A protein surface that mixes exposed hydrophobic side chains with charged ones poses a double problem: a binder has to cover the greasy parts without stranding polar groups away from water or a partner. The site considered here, on an ABM domain-containing protein from Pseudomonadota, spreads such a mixture across helices, a loop and a strand. The binder is a nanobody. All structures and binding changes come from computation, not from laboratory measurement.

Target sequence: MSEAIAVIATVQARPGLEAEVEAIIRPCVIATRQESGCKLYAVHTDPGHPGRFVFIEQWASREALAAHERQAHFLAMVDAFQTRLQGPLQVQILRELI

Starting nanobody: EVQLVESGGGVVQPGRSLRLSCAASGFTFSDYFMHWVRQAPGKGLEWIGWIFDKEHSYYNPSLKSLVTISRDDSTNTLYLQMNSLRAEDTAIYYCARSEGARLFPEADYWGKGTLVTVSS

Folding the sequences together gives this model.
Amino acid sequence: MSEAIAVIATVQARPGLEAEVEAIIRPCVIATRQESGCKLYAVHTDPGHPGRFVFIEQWASREALAAHERQAHFLAMVDAFQTRLQGPLQVQILRELI
Amino acid sequence: EVQLVESGGGVVQPGRSLRLSCAASGFTFSDYFMHWVRQAPGKGLEWIGWIFDKEHSYYNPSLKSLVTISRDDSTNTLYLQMNSLRAEDTAIYYCARSEGARLFPEADYWGKGTLVTVSS
Repeated sequence: MSEAIAVIATVQARPGLEAEVEAIIRPCVIATRQESGCKLYAVHTDPGHPGRFVFIEQWASREALAAHERQAHFLAMVDAFQTRLQGPLQVQILRELI
Repeated sequence: EVQLVESGGGVVQPGRSLRLSCAASGFTFSDYFMHWVRQAPGKGLEWIGWIFDKEHSYYNPSLKSLVTISRDDSTNTLYLQMNSLRAEDTAIYYCARSEGARLFPEADYWGKGTLVTVSS
């Protein structure tokens, strides 16, 4: 049985580019939710940290996550991030404990 | 059997350029993200960047202006071009492959590395 995984990804927009980063994220979210291996894909803001976006994701398997990362909508989003983020993407890939 | 073999390392003077190669075999090269990673003496691993295809690559922001990653899917070869080398670029340079974009934990095969020494 494939083991589901969770992902926490954090993206920090450069100051002044917060709205651009949000606009880049939106079409990727829409397309990602259509992937058969996607169980959850939701992006949140952090009121205490302006320009910080937190992705909370669940995938049917590690293979499903890898397939997502090869998709045009993911690759386009990451490409657009390269000039608009403060620092690299922060990603944690997690297994359910309980 | 999956194999990744780095080459092109050696001693170079500061300010020079160097191109490293990574020869891949035993898998469908074009299906994978390929990474360059380096480890300076006494330091941890520093991720340089990945390339998926000619249109999609992503770089460690601190190194982006200094390096270029390319791949030739017809020869199953990954390249790292380094310019304006400095003493702090002395490191063992590794290539790695992964099914997804993240080096950890996604990278499943690594080369043995090639040493670059930048010294006057």

Numbering runs sequentially along each chain and follows no antibody scheme. Target residues are labelled as such, and all others belong to the nanobody. The parent is the best design so far.

## Variant 1: positions 31, 58 and 105

With Asp31 to Ser, Tyr58 to Asn and Pro105 to Tyr, the nanobody is predicted to be a stronger binder than the starting design. In CDR3, Pro105 only grazes the target, whereas the larger tyrosine rests against target Ile5, Arg62, Leu65 and Ile93. In CDR2, Asn58 keeps target Gln82 but gives up target Val78 and Leu89. Backbone hydrogen bonds appear between Ser31 and target Arg70, and between Tyr59 and target Gln82. All three mutations carry forward, their separate contributions unresolved.

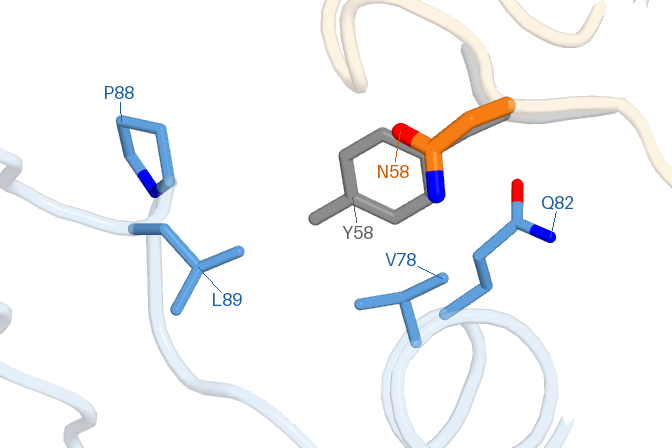
Tyr58 to Asn beside target Val78, Gln82, Pro88 and Leu89, with the old side chain gray, the new one orange and target residues blue. Each close-up shows one of several predicted models, with close polar atoms joined by dashes; the text counts only contacts that most of the models share.

## Variant 2: positions 33 and 102

If Phe33 to Trp and Arg102 to Asp are made, predicted binding is far poorer. In CDR1, Trp33 retains target Glu69 and Leu75 and adds target Phe74. In CDR3, Asp102 hydrogen-bonds to the backbone of target Val91, but loses the arginine's contact with target Ile93 and its salt bridge to target Glu69. An acid may be unwelcome near that glutamate, though either mutation could be responsible.

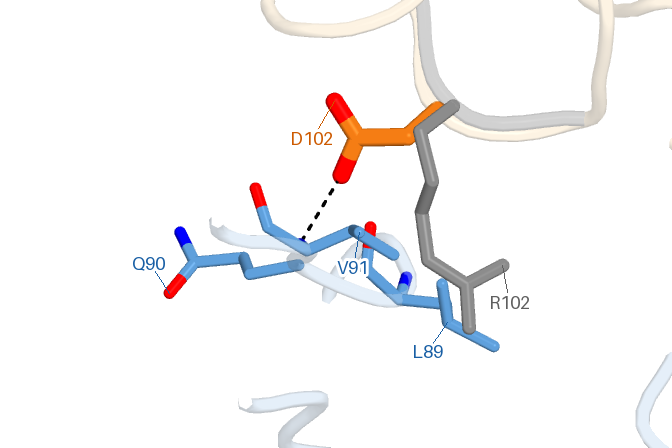
Arg102 to Asp near target Leu89, Gln90 and Val91, with the parent laid onto the new pose.

## Variant 3: positions 57, 101 and 102

For the binder carrying Ser57 to Asp, Ala101 to His and Arg102 to Gln, modelled association is strongly disfavored relative to the parent. No reliable bound structure emerges. In the parent, Ala101 sits against target Glu69 and Phe74, where histidine may not fit, and Arg102 makes a salt bridge that glutamine cannot.

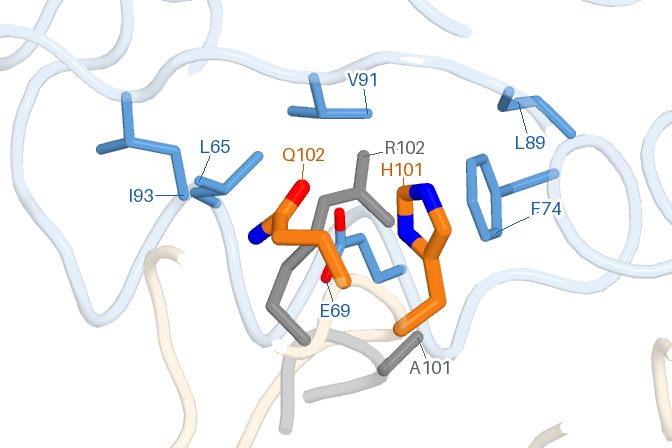
Arg102 to Gln and Ala101 to His, with target residues including Glu69, Phe74 and Val91.

## Variant 4: positions 57 and 102

In the variant with Ser57 to Ala and Arg102 to Leu, recognition of the target is predicted to be better. Position 57 keeps its hydrogen bond to target Gln82, which uses the backbone and needs no hydroxyl. Leu102 touches only target Ile93, giving up target Val91 and the salt bridge to target Glu69. The contacts do not explain the gain, although a nonpolar side chain may be cheaper to bury here. Both mutations are kept.

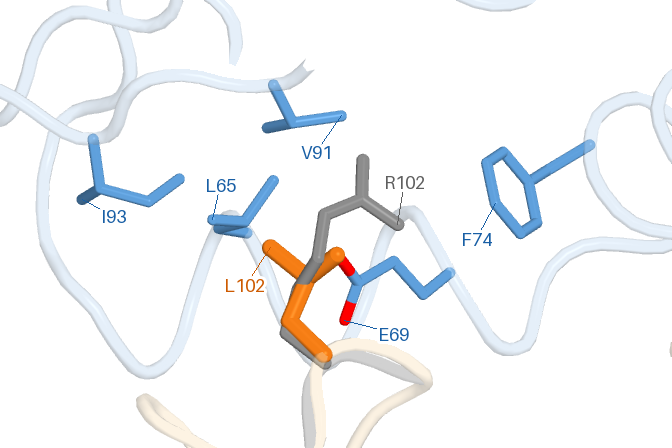
Arg102 to Leu among target Leu65, Glu69, Phe74, Val91 and Ile93.

## Variant 5: position 55

As a variant of the parent, Glu55 to Lys is predicted to be about equally effective. Neither side chain makes a lasting contact from this CDR2 position, which probably explains why even a charge reversal is tolerated. The parent keeps Glu55.

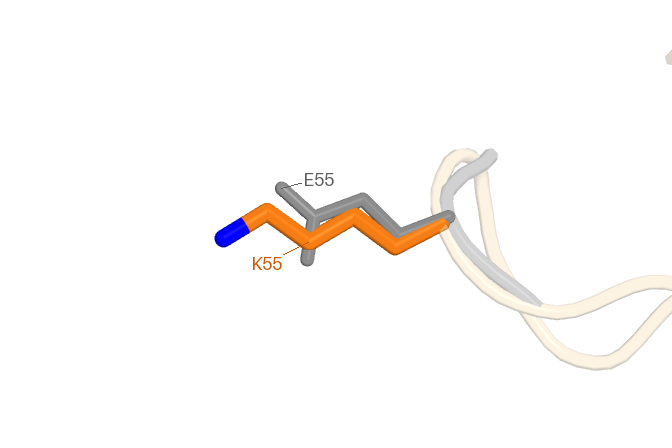
Glu55 to Lys, with no target residue close enough to draw.

## Variant 6: positions 52 and 107

If Phe52 to Tyr and Ala107 to Ile are introduced, binding is expected to be severely compromised. Either ring at position 52, in CDR2, lies against target Arg70 and Leu75, and neither residue at 107, in CDR3, holds a contact. Yet Ser31, Phe33 and Trp50 lose their links to target Arg70, Glu69 and Leu75, respectively, suggesting an indirect disturbance.

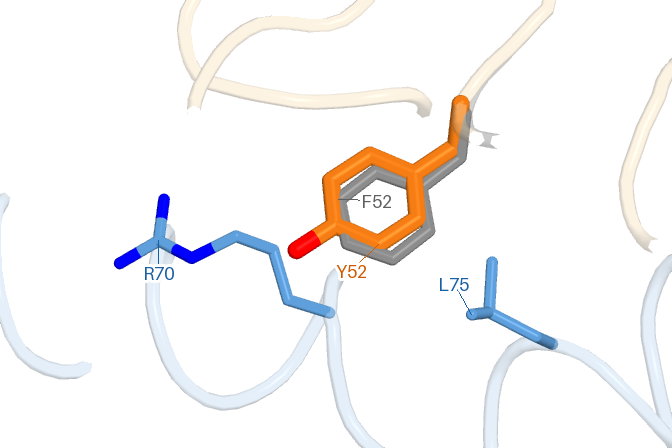
Phe52 to Tyr beside target Arg70 and Leu75.

## Variant 7: positions 103 and 105

With Leu103 to Gly and Tyr105 to Pro, the nanobody is predicted to be a much weaker binder. Proline loses the tyrosine's contact with target Ile93 and its backbone hydrogen bond to target Arg62. Position 103 has no stable contact in either form, but flexible glycine and restrictive proline could both reshape CDR3.

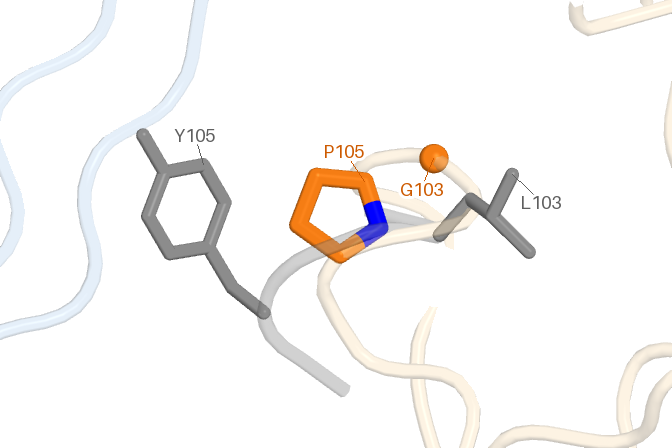
Tyr105 to Pro and Leu103 to Gly, with the parent laid onto the new pose and no target residue in drawing range.

## Variant 8: position 98

If Ser98 to Thr is made, binding is expected to be poorer. The serine, in CDR3, only brushes target Arg70, and threonine makes no persistent contact. Farther along the loop, Tyr105 leaves target Ile93 while Leu103 moves onto it, so the added methyl group may alter how CDR3 sits.

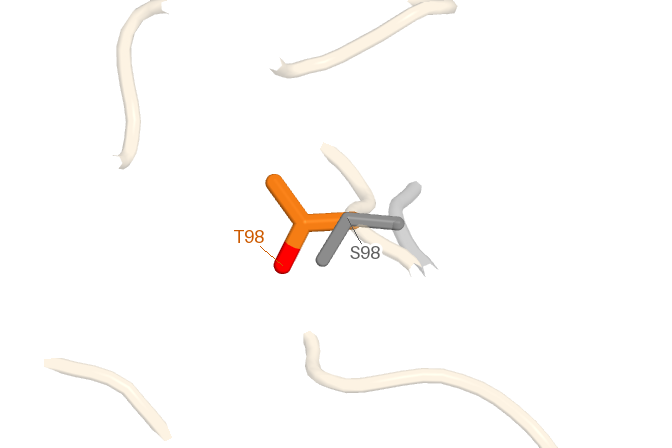
Ser98 to Thr, with no target residue near enough to show.

## Variant 9: position 102

For the binder carrying Leu102 to Trp, modelled association is favored over the parent. Leucine reaches only target Ile93, while tryptophan covers target Phe74, Leu89, Val91 and Ile93 and hydrogen-bonds to target Glu69. The indole seems to suit both sides of the site's chemistry, offering a broad nonpolar face to the hydrophobic patch and an NH to the acid beside it. Trp102 joins the parent.

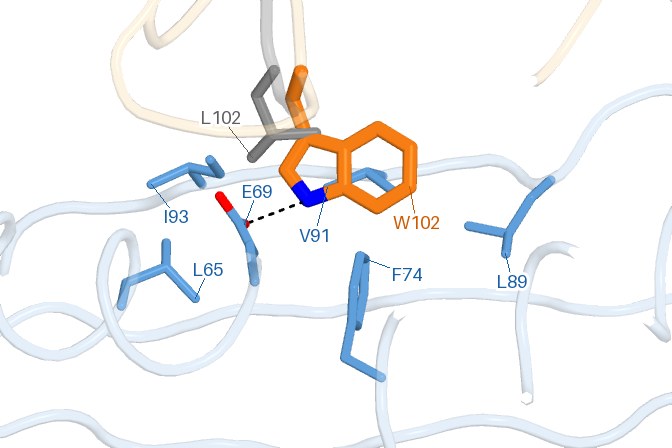
Leu102 to Trp among target Leu65, Glu69, Phe74, Leu89, Val91 and Ile93.

## Variant 10: positions 31, 102 and 106

In the variant with Ser31 to Asp, Trp102 to Arg and Glu106 to Gly, predicted recognition is far poorer. Asp31 keeps the backbone hydrogen bond to target Arg70. Arg102 forms salt bridges with target Glu57 and Glu69 but misses target Leu89 and Ile93. Gly106 removes a negative charge near target Glu69, along with another contact to target Ile93. Better charge pairing apparently fails to repay the lost packing.

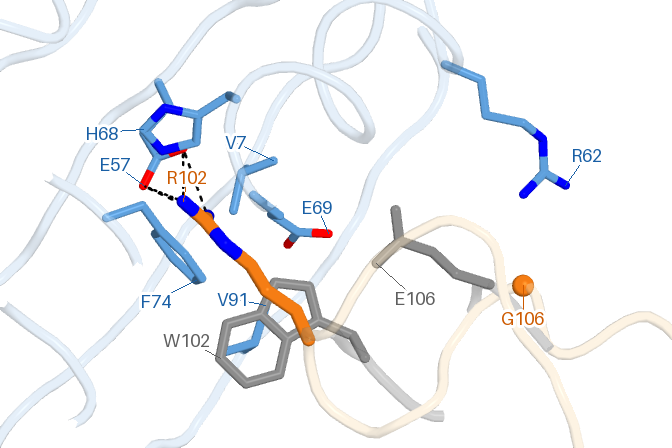
Trp102 to Arg and Glu106 to Gly, with target residues including Glu57, His68, Glu69 and Phe74.

## Variant 11: positions 103 and 104

Calculations indicate that Leu103 to Gly with Phe104 to Ile strongly disfavors complex formation. The variant cannot be placed on the target with confidence. Neither original residue consistently touches the target, so their role may be to support the loop between Trp102 and Tyr105.

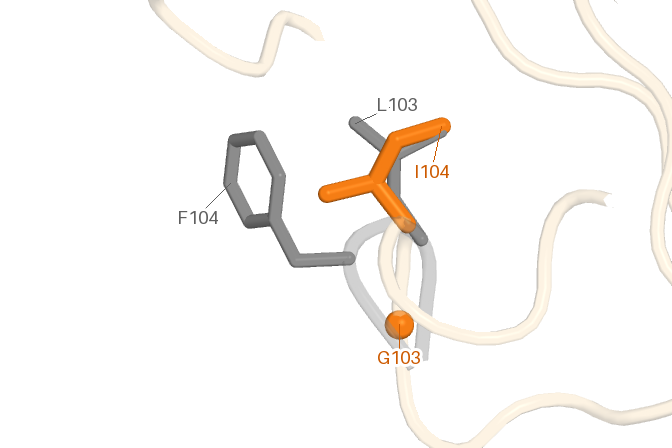
Leu103 to Gly and Phe104 to Ile, laid onto the parent's pose, with no target residue close enough to draw.

## Variant 12: position 105

If Tyr105 to Pro is made alone, binding is expected to suffer greatly. Tyrosine lies against target Gln92 and Ile93, and proline retains only the latter. The loss may reflect both the missing aromatic ring and proline's constraint on the backbone. It also suggests that Tyr105 contributes to the gain in variant 1.

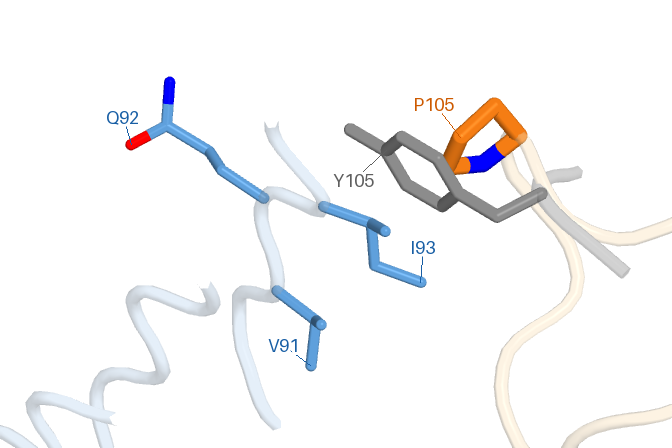
Tyr105 to Pro beside target Val91, Gln92 and Ile93.

## Variant 13: positions 102 and 107

With Trp102 to Leu and Ala107 to Ile, the nanobody is computed to be a far weaker binder. Leu102 touches target Glu69 and Val91 but lacks the indole's hydrogen bond and its reach to target Phe74, Leu89 and Ile93. Ile107 makes no lasting contact, yet it may share the blame: Trp50 again loses target Leu75, as in variant 6.

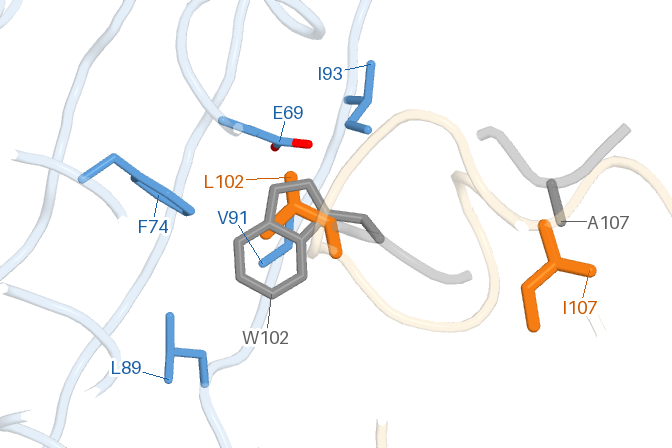
Trp102 to Leu and Ala107 to Ile, with target Glu69, Phe74, Leu89, Val91 and Ile93.

## Variant 14: positions 52 and 105

If Phe52 to Tyr and Tyr105 to Pro are made, predicted binding is much poorer. Tyr52 preserves the contacts with target Arg70 and Leu75, while position 105 loses target Gln92 and Trp102 slips off target Ile93. Given variant 12, the proline is probably enough to account for the result.

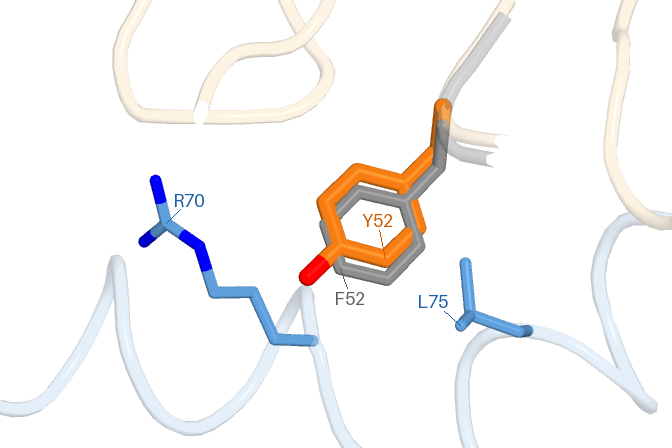
Phe52 to Tyr with target Arg70 and Leu75.

## Variant 15: position 52

For the binder carrying only Phe52 to Tyr, modelled association is on par with the parent. Both rings rest against target Arg70 and Leu75, and the hydroxyl adds no contact. This points to the accompanying mutations as the likely trouble in variants 6 and 14. The parent retains Phe52.

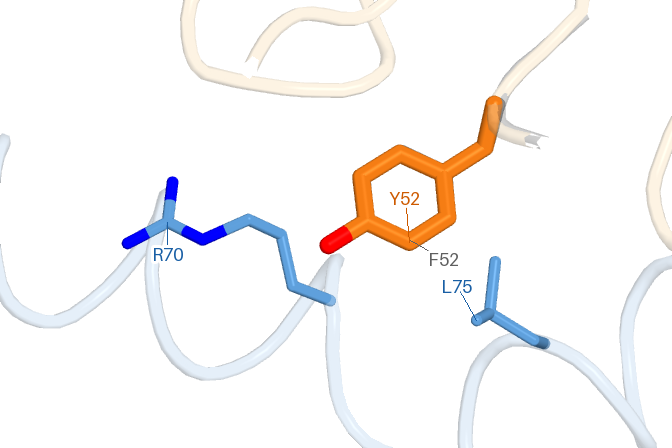
Phe52 to Tyr next to target Arg70 and Leu75.

## Variant 16: positions 104 and 105

In the variant with Phe104 to Ile and Tyr105 to Pro, computed recognition is far poorer. The nanobody shifts, and Ile104, unlike the phenylalanine, meets target Arg62, Leu65 and Ala66 and makes a backbone hydrogen bond to target Glu69. Meanwhile Pro105 disengages, and Trp50, Asn58 and Tyr59 lose interactions with target Leu75, Val78 and Gln82, respectively. The new contacts appear to come at the expense of CDR2's grip.

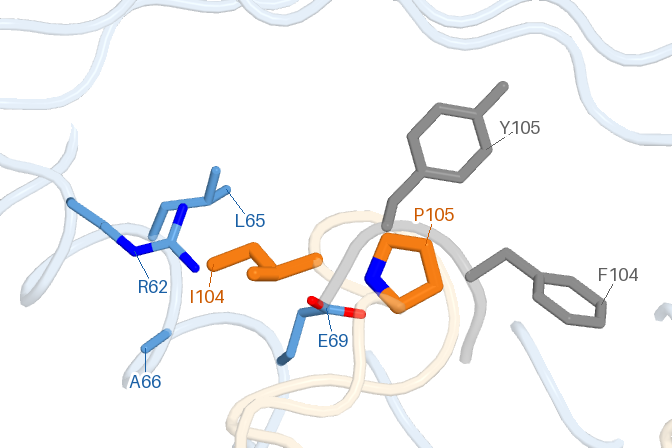
Phe104 to Ile and Tyr105 to Pro near target Arg62, Leu65, Ala66 and Glu69, with the parent laid onto the new pose.

## Variant 17: positions 52 and 107

Calculations indicate that Phe52 to Tyr with Ala107 to Ile, now in the Trp102 parent, strongly disfavors complex formation. Neither position changes its contacts, but Trp50 loses target Leu75, Pro61 loses target Pro88 and Trp102 loses target Ile93. Since Tyr52 alone is tolerated, the bulky, branched Ile107 is the likely cause, perhaps by distorting the base of CDR3.

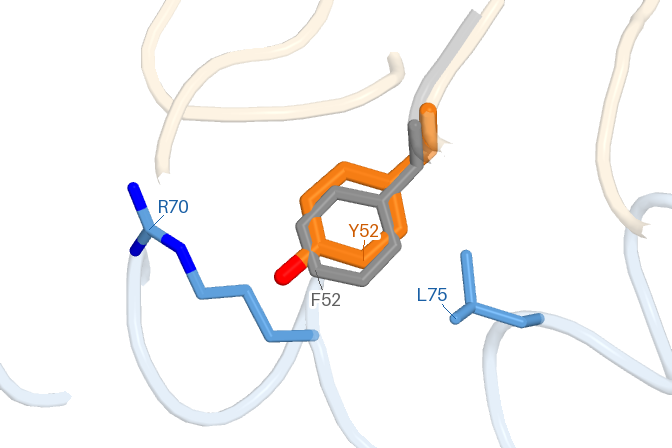
Phe52 to Tyr alongside target Arg70 and Leu75.

## Variant 18: position 31

If Ser31 to Asp is made, binding is expected to be essentially untouched. Both residues hydrogen-bond to target Arg70 through the backbone, so the side chain seems to matter little. The outcomes of variants 1 and 10 therefore probably arise from their other mutations. Ser31 stays.

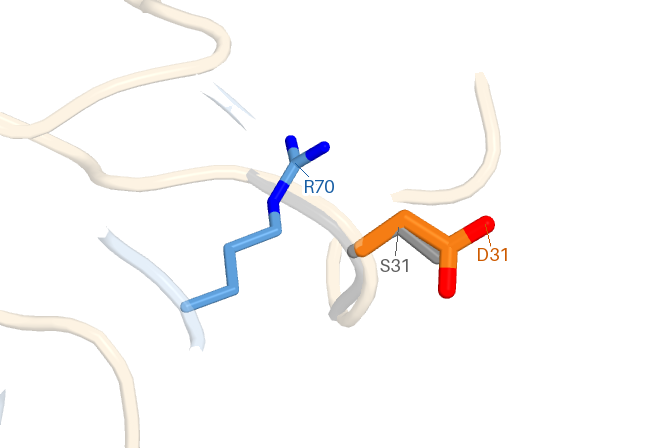
Ser31 to Asp beside target Arg70.

## What the predictions favor

The best design is variant 9, which differs from the start by Asp31 to Ser, Ser57 to Ala, Tyr58 to Asn, Arg102 to Trp and Pro105 to Tyr. It is predicted to bind far better than the starting nanobody, and its interface is modelled with confidence.

Final sequence: EVQLVESGGGVVQPGRSLRLSCAASGFTFSSYFMHWVRQAPGKGLEWIGWIFDKEHANYNPSLKSLVTISRDDSTNTLYLQMNSLRAEDTAIYYCARSEGAWLFYEADYWGKGTLVTVSS

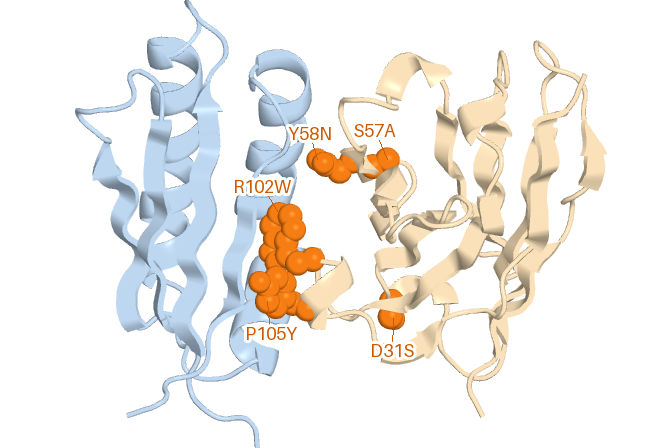
The whole final complex, with the target pale blue, the nanobody pale orange and side chains that differ from the start as orange spheres.

Above all, the predictions favor two aromatic side chains in CDR3. Trp102 covers target Phe74, Leu89, Val91 and Ile93 while hydrogen-bonding to target Glu69, and Tyr105 lies along target Gln92 and Ile93. A second group of rings, Phe33, Trp50, Phe52 and His56, surrounds target Leu75, with tyrosine about as good at 52. Backbone hydrogen bonds tie positions 31 and 99 to target Arg70, 57 and 59 to target Gln82, and 101 to target Glu69, while Asn58 bonds to the backbone of target Val78. Positions 31 and 55 tolerate the charge changes tried.

The predictions disfavor proline at 105, threonine at 98 and probably isoleucine at 107, so small residues seem preferable at the two ends of CDR3. Less certainly, because those mutations come in combinations, they favor keeping Ala101, Leu103 and Phe104 and avoiding a charge at 102, even one that forms salt bridges.